A binder for this site on large ribosomal subunit protein uL13c from Pyropia yezoensis has to cover a surface of mixed chemistry. Valine, isoleucine and proline side chains, which gain from burial, lie among charged and polar groups that need either water or a partner. Much of the site is loop, with smaller contributions from strands and a helix, so an antibody Fv must also fit an irregular shape.

Target sequence: MNKTQSPSLNTNSHWYVIDAKNQTLGRISTHISNILRGKNKPSYTPYLDTGDYVIVINSAHVSVSGNKTNQKLYRRHSGQPGGLKVETFDQLQTRLPNRIIEKSVKGMLPKGPLGRKLFTKLKVYSGPIHPHVAQKPQEYIV

Starting Fv: VH: QVQLQESGPGLVKPSQTLSLTCSFSGFSFTLRLQKLGWIRQPSGKGLEWLAHINWYDDKDYNPSLKSRLTISKDTSKNQVSLKITSVTAADTAVYFCAHATYLEPGINYWGQGTLVTVSS VL: DIQMTQSTSSLSASVGDRVTITCRASQSISGGLNWYQQKPGKAVKLLIYYTSNLQSGVPSRFSGSGSGTDYTLTISSLQQEDFATYFCQQAGTDVWTFGQGTKLEIK

Predicted structure:
Amino acid sequence: MNKTQSPSLNTNSHWYVIDAKNQTLGRISTHISNILRGKNKPSYTPYLDTGDYVIVINSAHVSVSGNKTNQKLYRRHSGQPGGLKVETFDQLQTRLPNRIIEKSVKGMLPKGPLGRKLFTKLKVYSGPIHPHVAQKPQEYIV
Amino acid sequence: QVQLQESGPGLVKPSQTLSLTCSFSGFSFTLRLQKLGWIRQPSGKGLEWLAHINWYDDKDYNPSLKSRLTISKDTSKNQVSLKITSVTAADTAVYFCAHATYLEPGINYWGQGTLVTVSS
Amino acid sequence: DIQMTQSTSSLSASVGDRVTITCRASQSISGGLNWYQQKPGKAVKLLIYYTSNLQSGVPSRFSGSGSGTDYTLTISSLQQEDFATYFCQQAGTDVWTFGQGTKLEIK
């Protein structure tokens, strides 16, 4: 039977802005994923979207620990035979600065439809501004 | 209501140091993403950004002018100051104080400006 | 360093005209471009942020568009109060870089 009494969905979702500049990737991604999942809220349930929106600015300036800039590898496939591409953190950060945070956070979210829905609440920008002013976001300090 | 008020010397002799002060009110200057800064405009010309500062003393300067600029703040007085060393006639301009915040992208609060003339 | 170019320093137009002002960046700024209006004796006013978003209180006759290196501000039906100087500004970095400005004058 599909009928369950769901907790009331929080229609008062908040928007947060997080500055990624000079933040380590692991730390900032943990904070982002917790906000998206709503784990910091008393209304948290693991099967419902009760979380908030996160805007990340300055994604081009997120850091990793010293040796990982050259050692952390990102893999992708071009769709052609022998098309596996490998990039260091520095190479990917230059090419697609938002992808670093997006991949890290996506890996921390549930797999399946809920996780995909939560991921849509993450808004990543490479520079210091964003277009979500109407949502009146609050600064989140990591 | 946000207010920014520039204060400056009006007239400065060449080779001296130009000192400017911006007094601000109507908001708390306490967040990392808030910036107060200085922009100038020579008569009939465009806007040139000089510097900005945040609550944590993170400072950014126009690279072409960086060696001559010093920005500082005194949060107990709600003031941000700019010094420009070794001024020339090219530094004659209207100087604006400006505020940018993460809530309203762009530089959305500007003072009225104060004219500074560099003349012997 | 990113440079912003407004190739037209002055435009003449009449009330009711459609006006387009252009801005080019020396490298891609990924939509981080703002537009400002300045009238003599008045505070500088933000019109458009992040390429195409209207600031609160700005009339709907103003619009912005563009991508990569090329951006435009359009005024669909010019009003008397719109005669001013217009500046673009890149905000894709922590360095604030303005275009030279385009003065819009009464024909």
């Amino acid at each position: 039977m599909n009928k369950t009494q769901s907790p009331s969905l929080n229609t008062n979702s908040h928007w947060y802005v997080i500055d990624a500049k000079n933040q380590t990737l692991g730390r900032i991604s943990t904070h982002i994923s917790n906000i998206l999942r709503g784990k910091n809220k008393p209304s948290y349930t693991p099967y419902l979207d009760t979380g908030d929106y996160v805007i990340v600015i300055n994604s081009a300036h997120v850091s990793v620990s010293g040796n990982k800039t050259n050692q952390k590898l990102y893999r992708r496939h071009s769709g052609q035979p022998g098309g596996l591409k490998v990039e260091t953190f520095d190479q990917l950060q230059t090419r697609l600065p938002n992808r670093i945070i997006e991949k890290s956070v996506k890996g921390m979210l549930p797999k399946g439809p809920l996780g995909r829905k939560l991921f849509t609440k993450l808004k990543v920008y490479s520079g210091p501004i964003h277009p979500h002013v109407a949502q009146k976001p609050q600064e989140y300090i990591v | 209501q946000v207010q920014l008020q520039e204060s400056g010397p009006g007239l400065v002799k060449p080779s001296q140091t130009l000192s400017l002060t911006c007094s601000f009110s109507g908001f708390s200057f306490t967040l990392r993403l808030q910036k107060l800064g200085w922009i100038r405009q020579p008569s009939g010309k465009g806007l040139e950004w000089l510097a900005h500062i945040n609550w944590y003393d993170d400072k950014d300067y126009n690279p072409s002018l960086k060696s001559r600029l010093t920005i500082s703040k005194d949060t107990s007085k709600n003031q941000v100051s700019l010094k420009i060393t070794s001024v020339t006639a090219a530094d004659t301009a209207v100087y604006f104080c400006a505020h940018a915040t993460y809530l309203e992208p762009g530089i959305n609060y500007w003072g009225q400006g104060t004219l500074v003339t560099v003349s012997s | 360093d990113i440079q912003m170019t407004q190739s037209t320093s002055s435009l003449s137009a009449s009330v009711g005209d459609r006006v387009t002002i252009t801005c080019r960046a020396s490298q891609s700024i990924s939509g981080g471009l703002n537009w400002y209006q300045q009238k003599p004796g008045k505070a500088v006013k933000l019109l458009i942020y992040y390429t195409s978003n209207l600031q609160s209180g700005v009339p709907s006759r103003f619009s912005g568009s563009g991508s990569g290196t090329d951006y435009t501000l359009t005024i669909s039906s010019l009003q008397q109060e719109d005669f001013a100087t217009y500046f673009c500004q890149q905000a894709g970095t922590d360095v604030w870089t303005f275009g030279q400005g385009t003065k819009l004058e009464i024909k």

All structures and binding outcomes described here come from prediction, and none has been measured. Heavy- and light-chain residues carry the prefixes H: and L:, and target residues have no prefix. Numbering is sequential along each chain and follows no antibody scheme. Each round is compared with the working design, the best variant up to that point.

Round 1 makes the swaps H:E104Q/L:A91D, and the pair is computed to be strongly unfavorable. In the working design, L:A91 of CDR-L3 rests against I129, while H:E104 of CDR-H3 only grazes V133. The variant cannot be placed on the target with confidence, so its contacts are unknown. Pressing a carboxylate against isoleucine is plausibly costly, although the loss of charge at H:104 may also contribute.

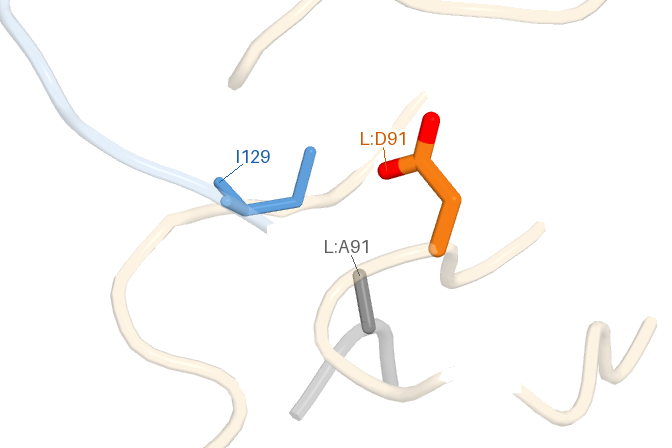
L:A91D beside I129, with the old side chain in gray, the new one in orange and the target in blue. In every panel, a dashed line is a polar contact in that particular model; a bond that most other predictions lack is treated as absent in the text.

In round 2, H:G106L/L:N34D gives a much poorer predicted binder. H:G106 in CDR-H3 has no persistent contact with the target, and L:N34 in CDR-L1 just brushes I129. No reliable complex emerges after the swaps. Leucine may restrict or crowd the loop where glycine leaves room, and aspartate would bring a charge near a nonpolar side chain, but the two effects cannot be separated.

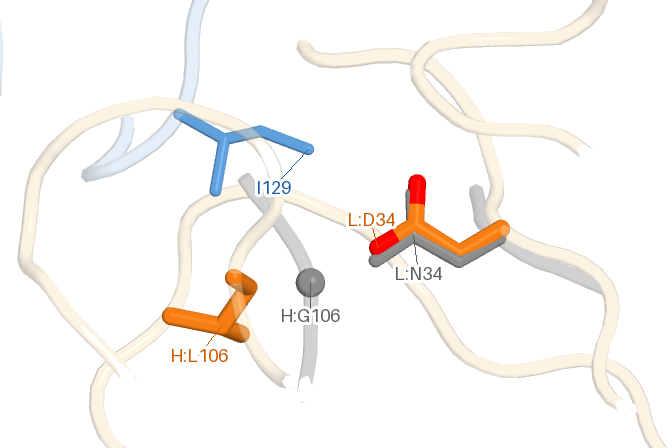
L:N34D and H:G106L with I129, the variant laid onto the working design's pose.

Round 3 tests H:L33H alone, which is expected to make a far weaker binder. This CDR-H1 leucine lies against the strand residues V17, D19 and I57 and the loop residue E139, whereas the histidine variant has no well-defined binding mode. A flat, polar imidazole is probably a poor substitute for a branched hydrocarbon over valine and isoleucine, even with acidic partners nearby.

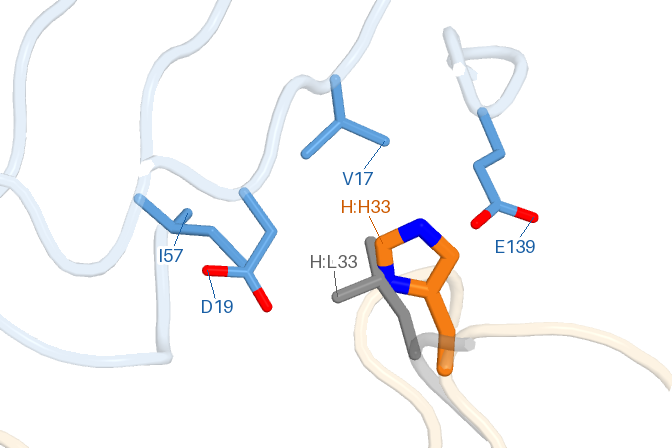
H:L33H among V17, D19, I57 and E139.

H:L103V, in round 4, is computed to be highly unfavorable. H:L103 in CDR-H3 sits against K136 and P137, and with valine there the placement of the Fv becomes uncertain. Valine is still hydrophobic, but it is shorter and branches next to the backbone, which suggests that this position depends on reach or shape as well as nonpolar character.

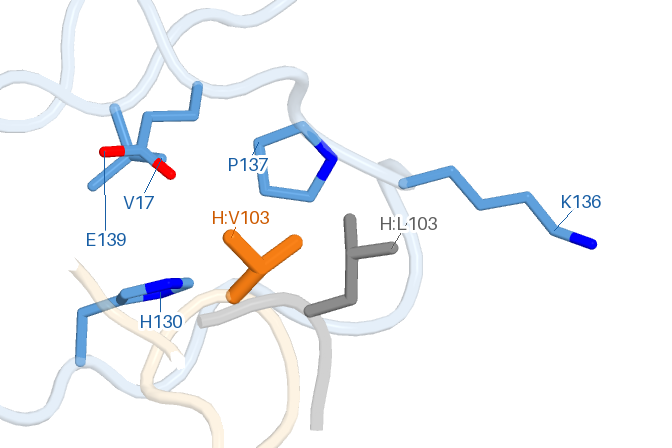
H:L103V with V17, H130, K136, P137 and E139.

Round 5 introduces H:Y102R/L:A91L, and the result is a far poorer predicted binder. H:Y102 in CDR-H3 contacts V17, Q138 and E139 and makes a backbone hydrogen bond with H130, while L:A91 meets I129. The variant yields no trustworthy contacts for comparison. Replacing an aromatic ring with a flexible cation could disturb packing, and leucine could overfill the space beside I129.

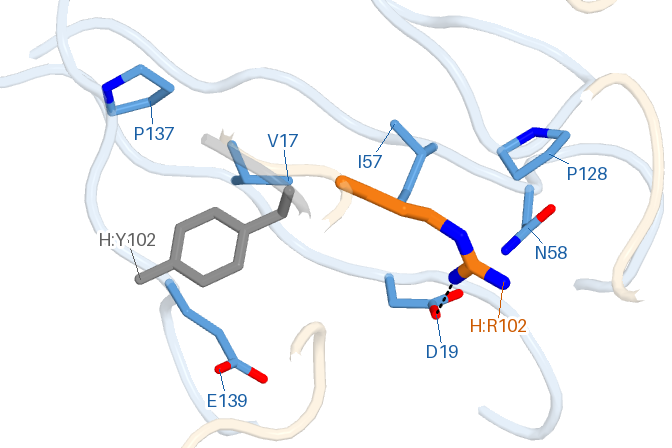
H:Y102R with surrounding target residues, including V17, D19, I57, P128 and E139.

With H:L103F/L:T93I, round 6 is expected to produce a much weaker binder. The swaps replace the leucine on K136 and P137 with a larger, rigid ring and remove the hydroxyl from a CDR-L3 threonine that skims P128. The modelled complex is too uncertain to interpret. A shape mismatch at H:103 would agree with round 4, though the light-chain swap may share the blame.

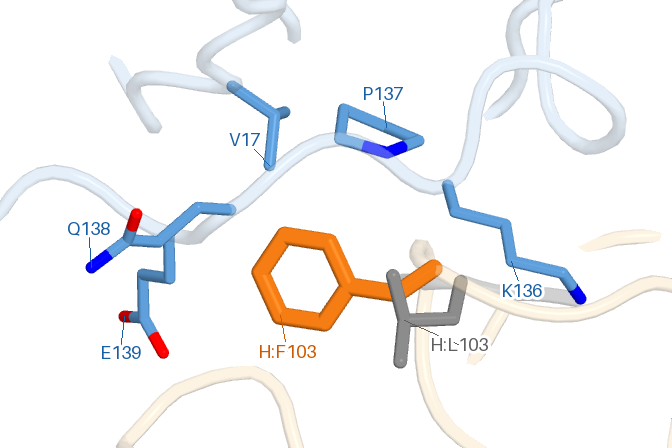
H:L103F with V17 and the stretch from K136 to E139.

The round 7 pair, H:L103I/L:Y50W, is computed to be very unfavorable. L:Y50 in CDR-L2 nestles against Y125, I129, H130 and P131, and H:L103 covers K136 and P137. Neither replacement can be assigned a dependable position. Tryptophan may be too broad for the tyrosine's niche, while isoleucine keeps leucine's volume but moves its branch point, so either conservative swap could spoil the fit.

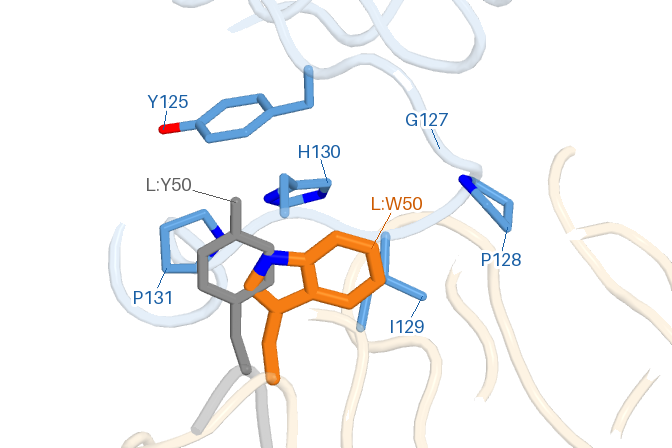
L:Y50W with Y125 and G127 through P131, the variant superimposed on the working design's pose.

Round 8 combines H:L103V/L:A91V and gives a much poorer predicted binder. The original side chains touch K136 and P137 on the heavy-chain side and I129 on the light-chain side, and the variant finds no convincing arrangement. Because H:L103V is highly unfavorable by itself, this round says little about whether valine is tolerated at L:91.

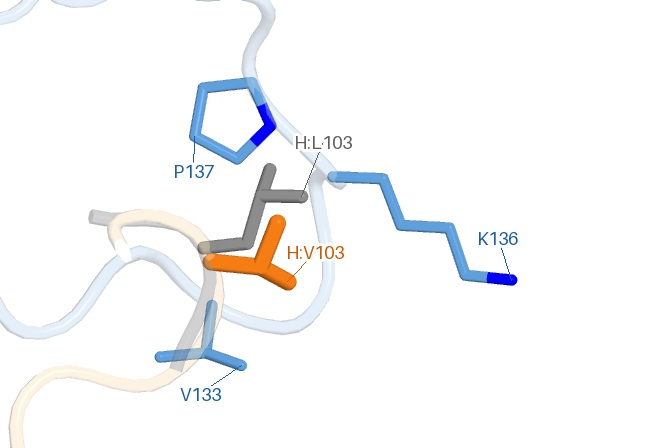
H:L103V with V133, K136 and P137.

In round 9, the H:unchanged Fv carrying L:Y49H/L:G92K is expected to be a far weaker binder. L:Y49 is a framework residue, yet it leans directly on P131 and V133, while L:G92 in CDR-L3 lightly touches G127 and P128. The variant's binding geometry is unresolved. Histidine would offer proline and valine a smaller, more polar ring, and lysine would add bulk and charge close to the target loop.

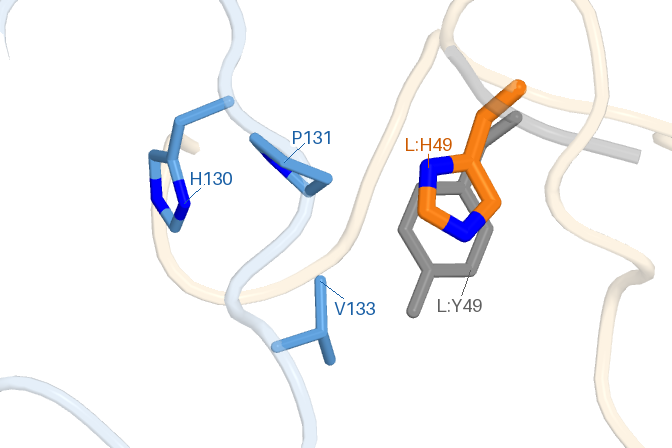
L:Y49H with H130, P131 and V133.

Round 10 makes the single swap L:W96Y, which is computed to be favorable and enters the working design. Neither tryptophan nor tyrosine at this CDR-L3 position holds a consistent contact with the target at this stage, so direct contacts do not explain the gain. The smaller ring may act indirectly, by letting neighboring loops settle differently.

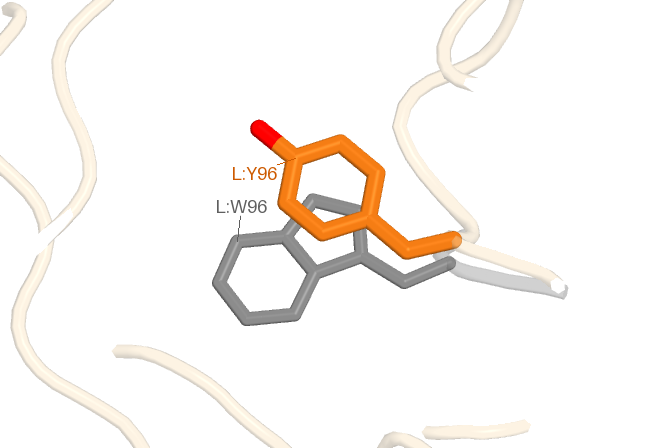
L:W96Y, with no target residue near enough to be drawn.

On this background, round 11 tests H:Y102R alone and yields a poorer predicted binder. In the working design H:Y102 now lies against I57, P128 and I129. Arginine retains I57, P128 and the backbone hydrogen bond with H130, but loses I129. Reduced nonpolar packing, or the cost of partly burying a charge, may explain the decline in this setting, and tyrosine is retained.

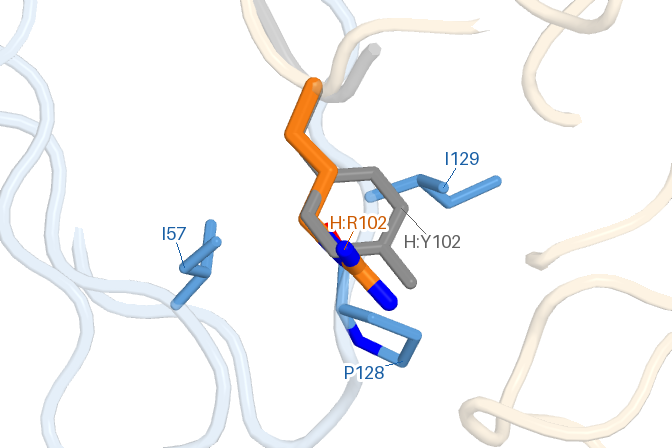
H:Y102R with I57, P128 and I129.

L:Y49W, the round 12 swap, is computed to be strongly unfavorable. Tyrosine here covers P131 and V133, and the tryptophan variant cannot be positioned reliably. Aromatic character alone appears insufficient: the larger indole may not fit against this part of the target, or the tyrosine hydroxyl may have a role that the contacts do not reveal.

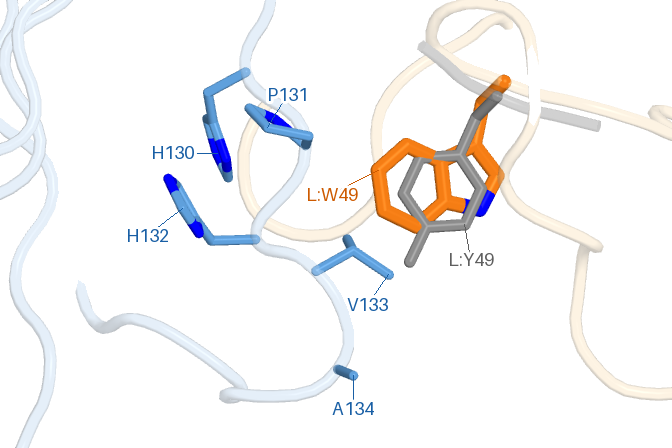
L:Y49W beside the segment from H130 to A134.

Round 13 applies L:Y49M/L:Y50V, and a much weaker binder is expected. Together the adjacent tyrosines span Y125, I129, H130, P131 and V133, and without them no credible complex is obtained. Methionine and valine are nonpolar but lack the broad, flat faces that tend to pair well with proline. That is a reasonable explanation for the pair, without showing which ring matters more.

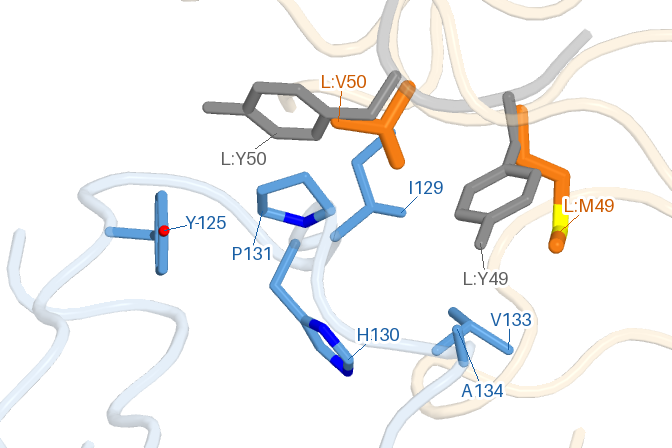
L:Y49M and L:Y50V with Y125, I129, H130, P131, V133 and A134, the variant laid onto the working design's pose.

From round 14, H:P105G/L:T93S emerges as a better predicted binder, and both swaps are carried forward. H:P105 in CDR-H3 presses on V133, whereas glycine only skims I129 and V133. At L:93, threonine's marginal touch on P128 gives way to a serine that lies against H61 and hydrogen-bonds to it. Elsewhere, L:A91 gains contact with P128 and H:Y102 loses I129. The new polar contact, a more flexible CDR-H3, or both could underlie the gain.

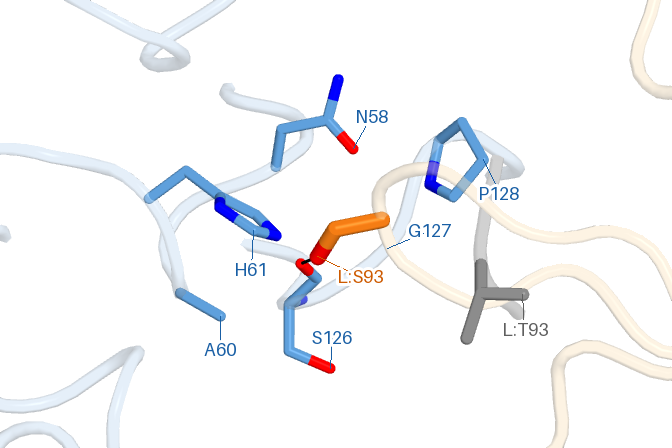
L:T93S with N58, A60, H61 and S126 through P128.

Round 15 pairs H:K35Y/H:Y102R, a combination that is computed to be favorable and is kept. H:K35 in CDR-H1 has no lasting target contact, and tyrosine there just reaches D19. H:R102 preserves its predecessor's packing against I57 and P128 and the backbone hydrogen bond with H130. Meanwhile H:L103 loses P137, L:A91 loses P128, and L:S93 loses its hydrogen bond to H61, so the contacts do not account for the improvement. Given round 11, the effect of arginine seems to depend on context. Removing the lysine may offset the added positive charge, or the round 14 swaps may accommodate it, and H:K35Y is not tested alone.

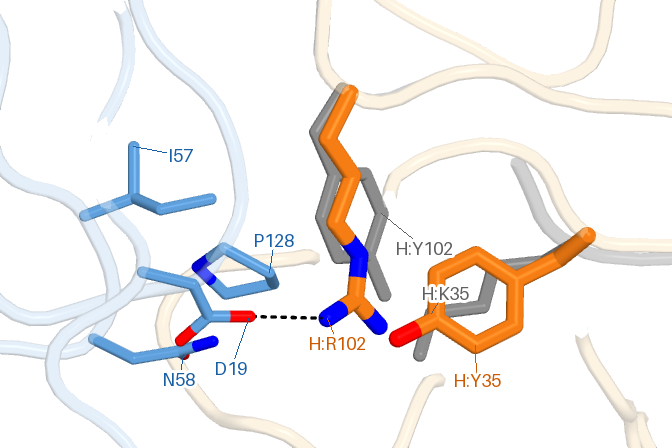
H:Y102R and H:K35Y with D19, I57, N58 and P128.

In round 16, H:L33H/H:G105L is expected to give a far weaker binder. H:L33 now rests on V17, D19 and E139 and shares a backbone hydrogen bond with E139, while H:G105 grazes I129 and V133. The variant has no clear placement. Round 3 makes the histidine a likely cause, although leucine at H:105 could also crowd the loop.

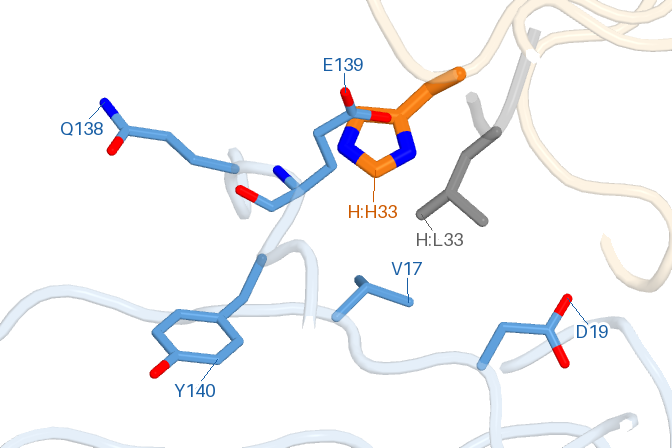
H:L33H with V17, D19, Q138, E139 and Y140, the variant superimposed on the working design's pose.

The best design of the series is that of round 15, which carries H:K35Y/H:Y102R/H:P105G/L:T93S/L:W96Y. It is a far better predicted binder than the starting Fv, and its interface is modelled with moderate confidence.

Final Fv: VH: QVQLQESGPGLVKPSQTLSLTCSFSGFSFTLRLQYLGWIRQPSGKGLEWLAHINWYDDKDYNPSLKSRLTISKDTSKNQVSLKITSVTAADTAVYFCAHATRLEGGINYWGQGTLVTVSS VL: DIQMTQSTSSLSASVGDRVTITCRASQSISGGLNWYQQKPGKAVKLLIYYTSNLQSGVPSRFSGSGSGTDYTLTISSLQQEDFATYFCQQAGSDVYTFGQGTKLEIK

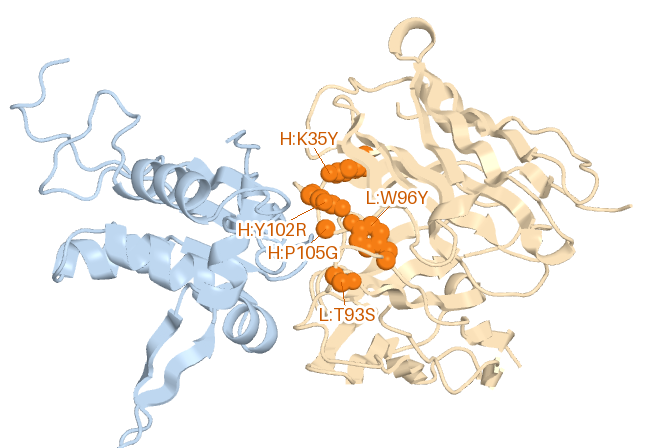
The whole final complex, with the target in pale blue, the binder in pale orange and the side chains that differ from the start as orange spheres.

For this target, the predictions favor closely fitted nonpolar side chains on two patches. On one, H:L33 and H:L103 both contact V17 and E139, with H:L31 and H:R32 extending coverage to E139 and I141 and backbone hydrogen bonds linking H:R32 and H:L33 to E139. On the other, L:Y49 and L:Y50 cover P131 and its neighbors, assisted by L:N53 on P131, H:E104 on V133 and the small L:A91 on I129. The acidic H:D60 and L:D94 form salt bridges with K21, although no swap tests either.

The predictions also prefer tyrosine to tryptophan at L:96, which contacts P128 in the final model, and favor glycine at H:105 together with serine at L:93. H:102 packs against I57 and P128 and keeps its backbone hydrogen bond with H130 as either tyrosine or arginine, but arginine is favored only in the design that also has H:Y35 and the round 14 swaps. The clearest things to avoid are histidine at H:33, valine at H:103 and tryptophan at L:49, each computed to be strongly unfavorable alone. Added charge or bulk beside I129, replacement of L:Y50 and other hydrophobic shapes at H:103 also look unpromising, on the weaker evidence of paired swaps.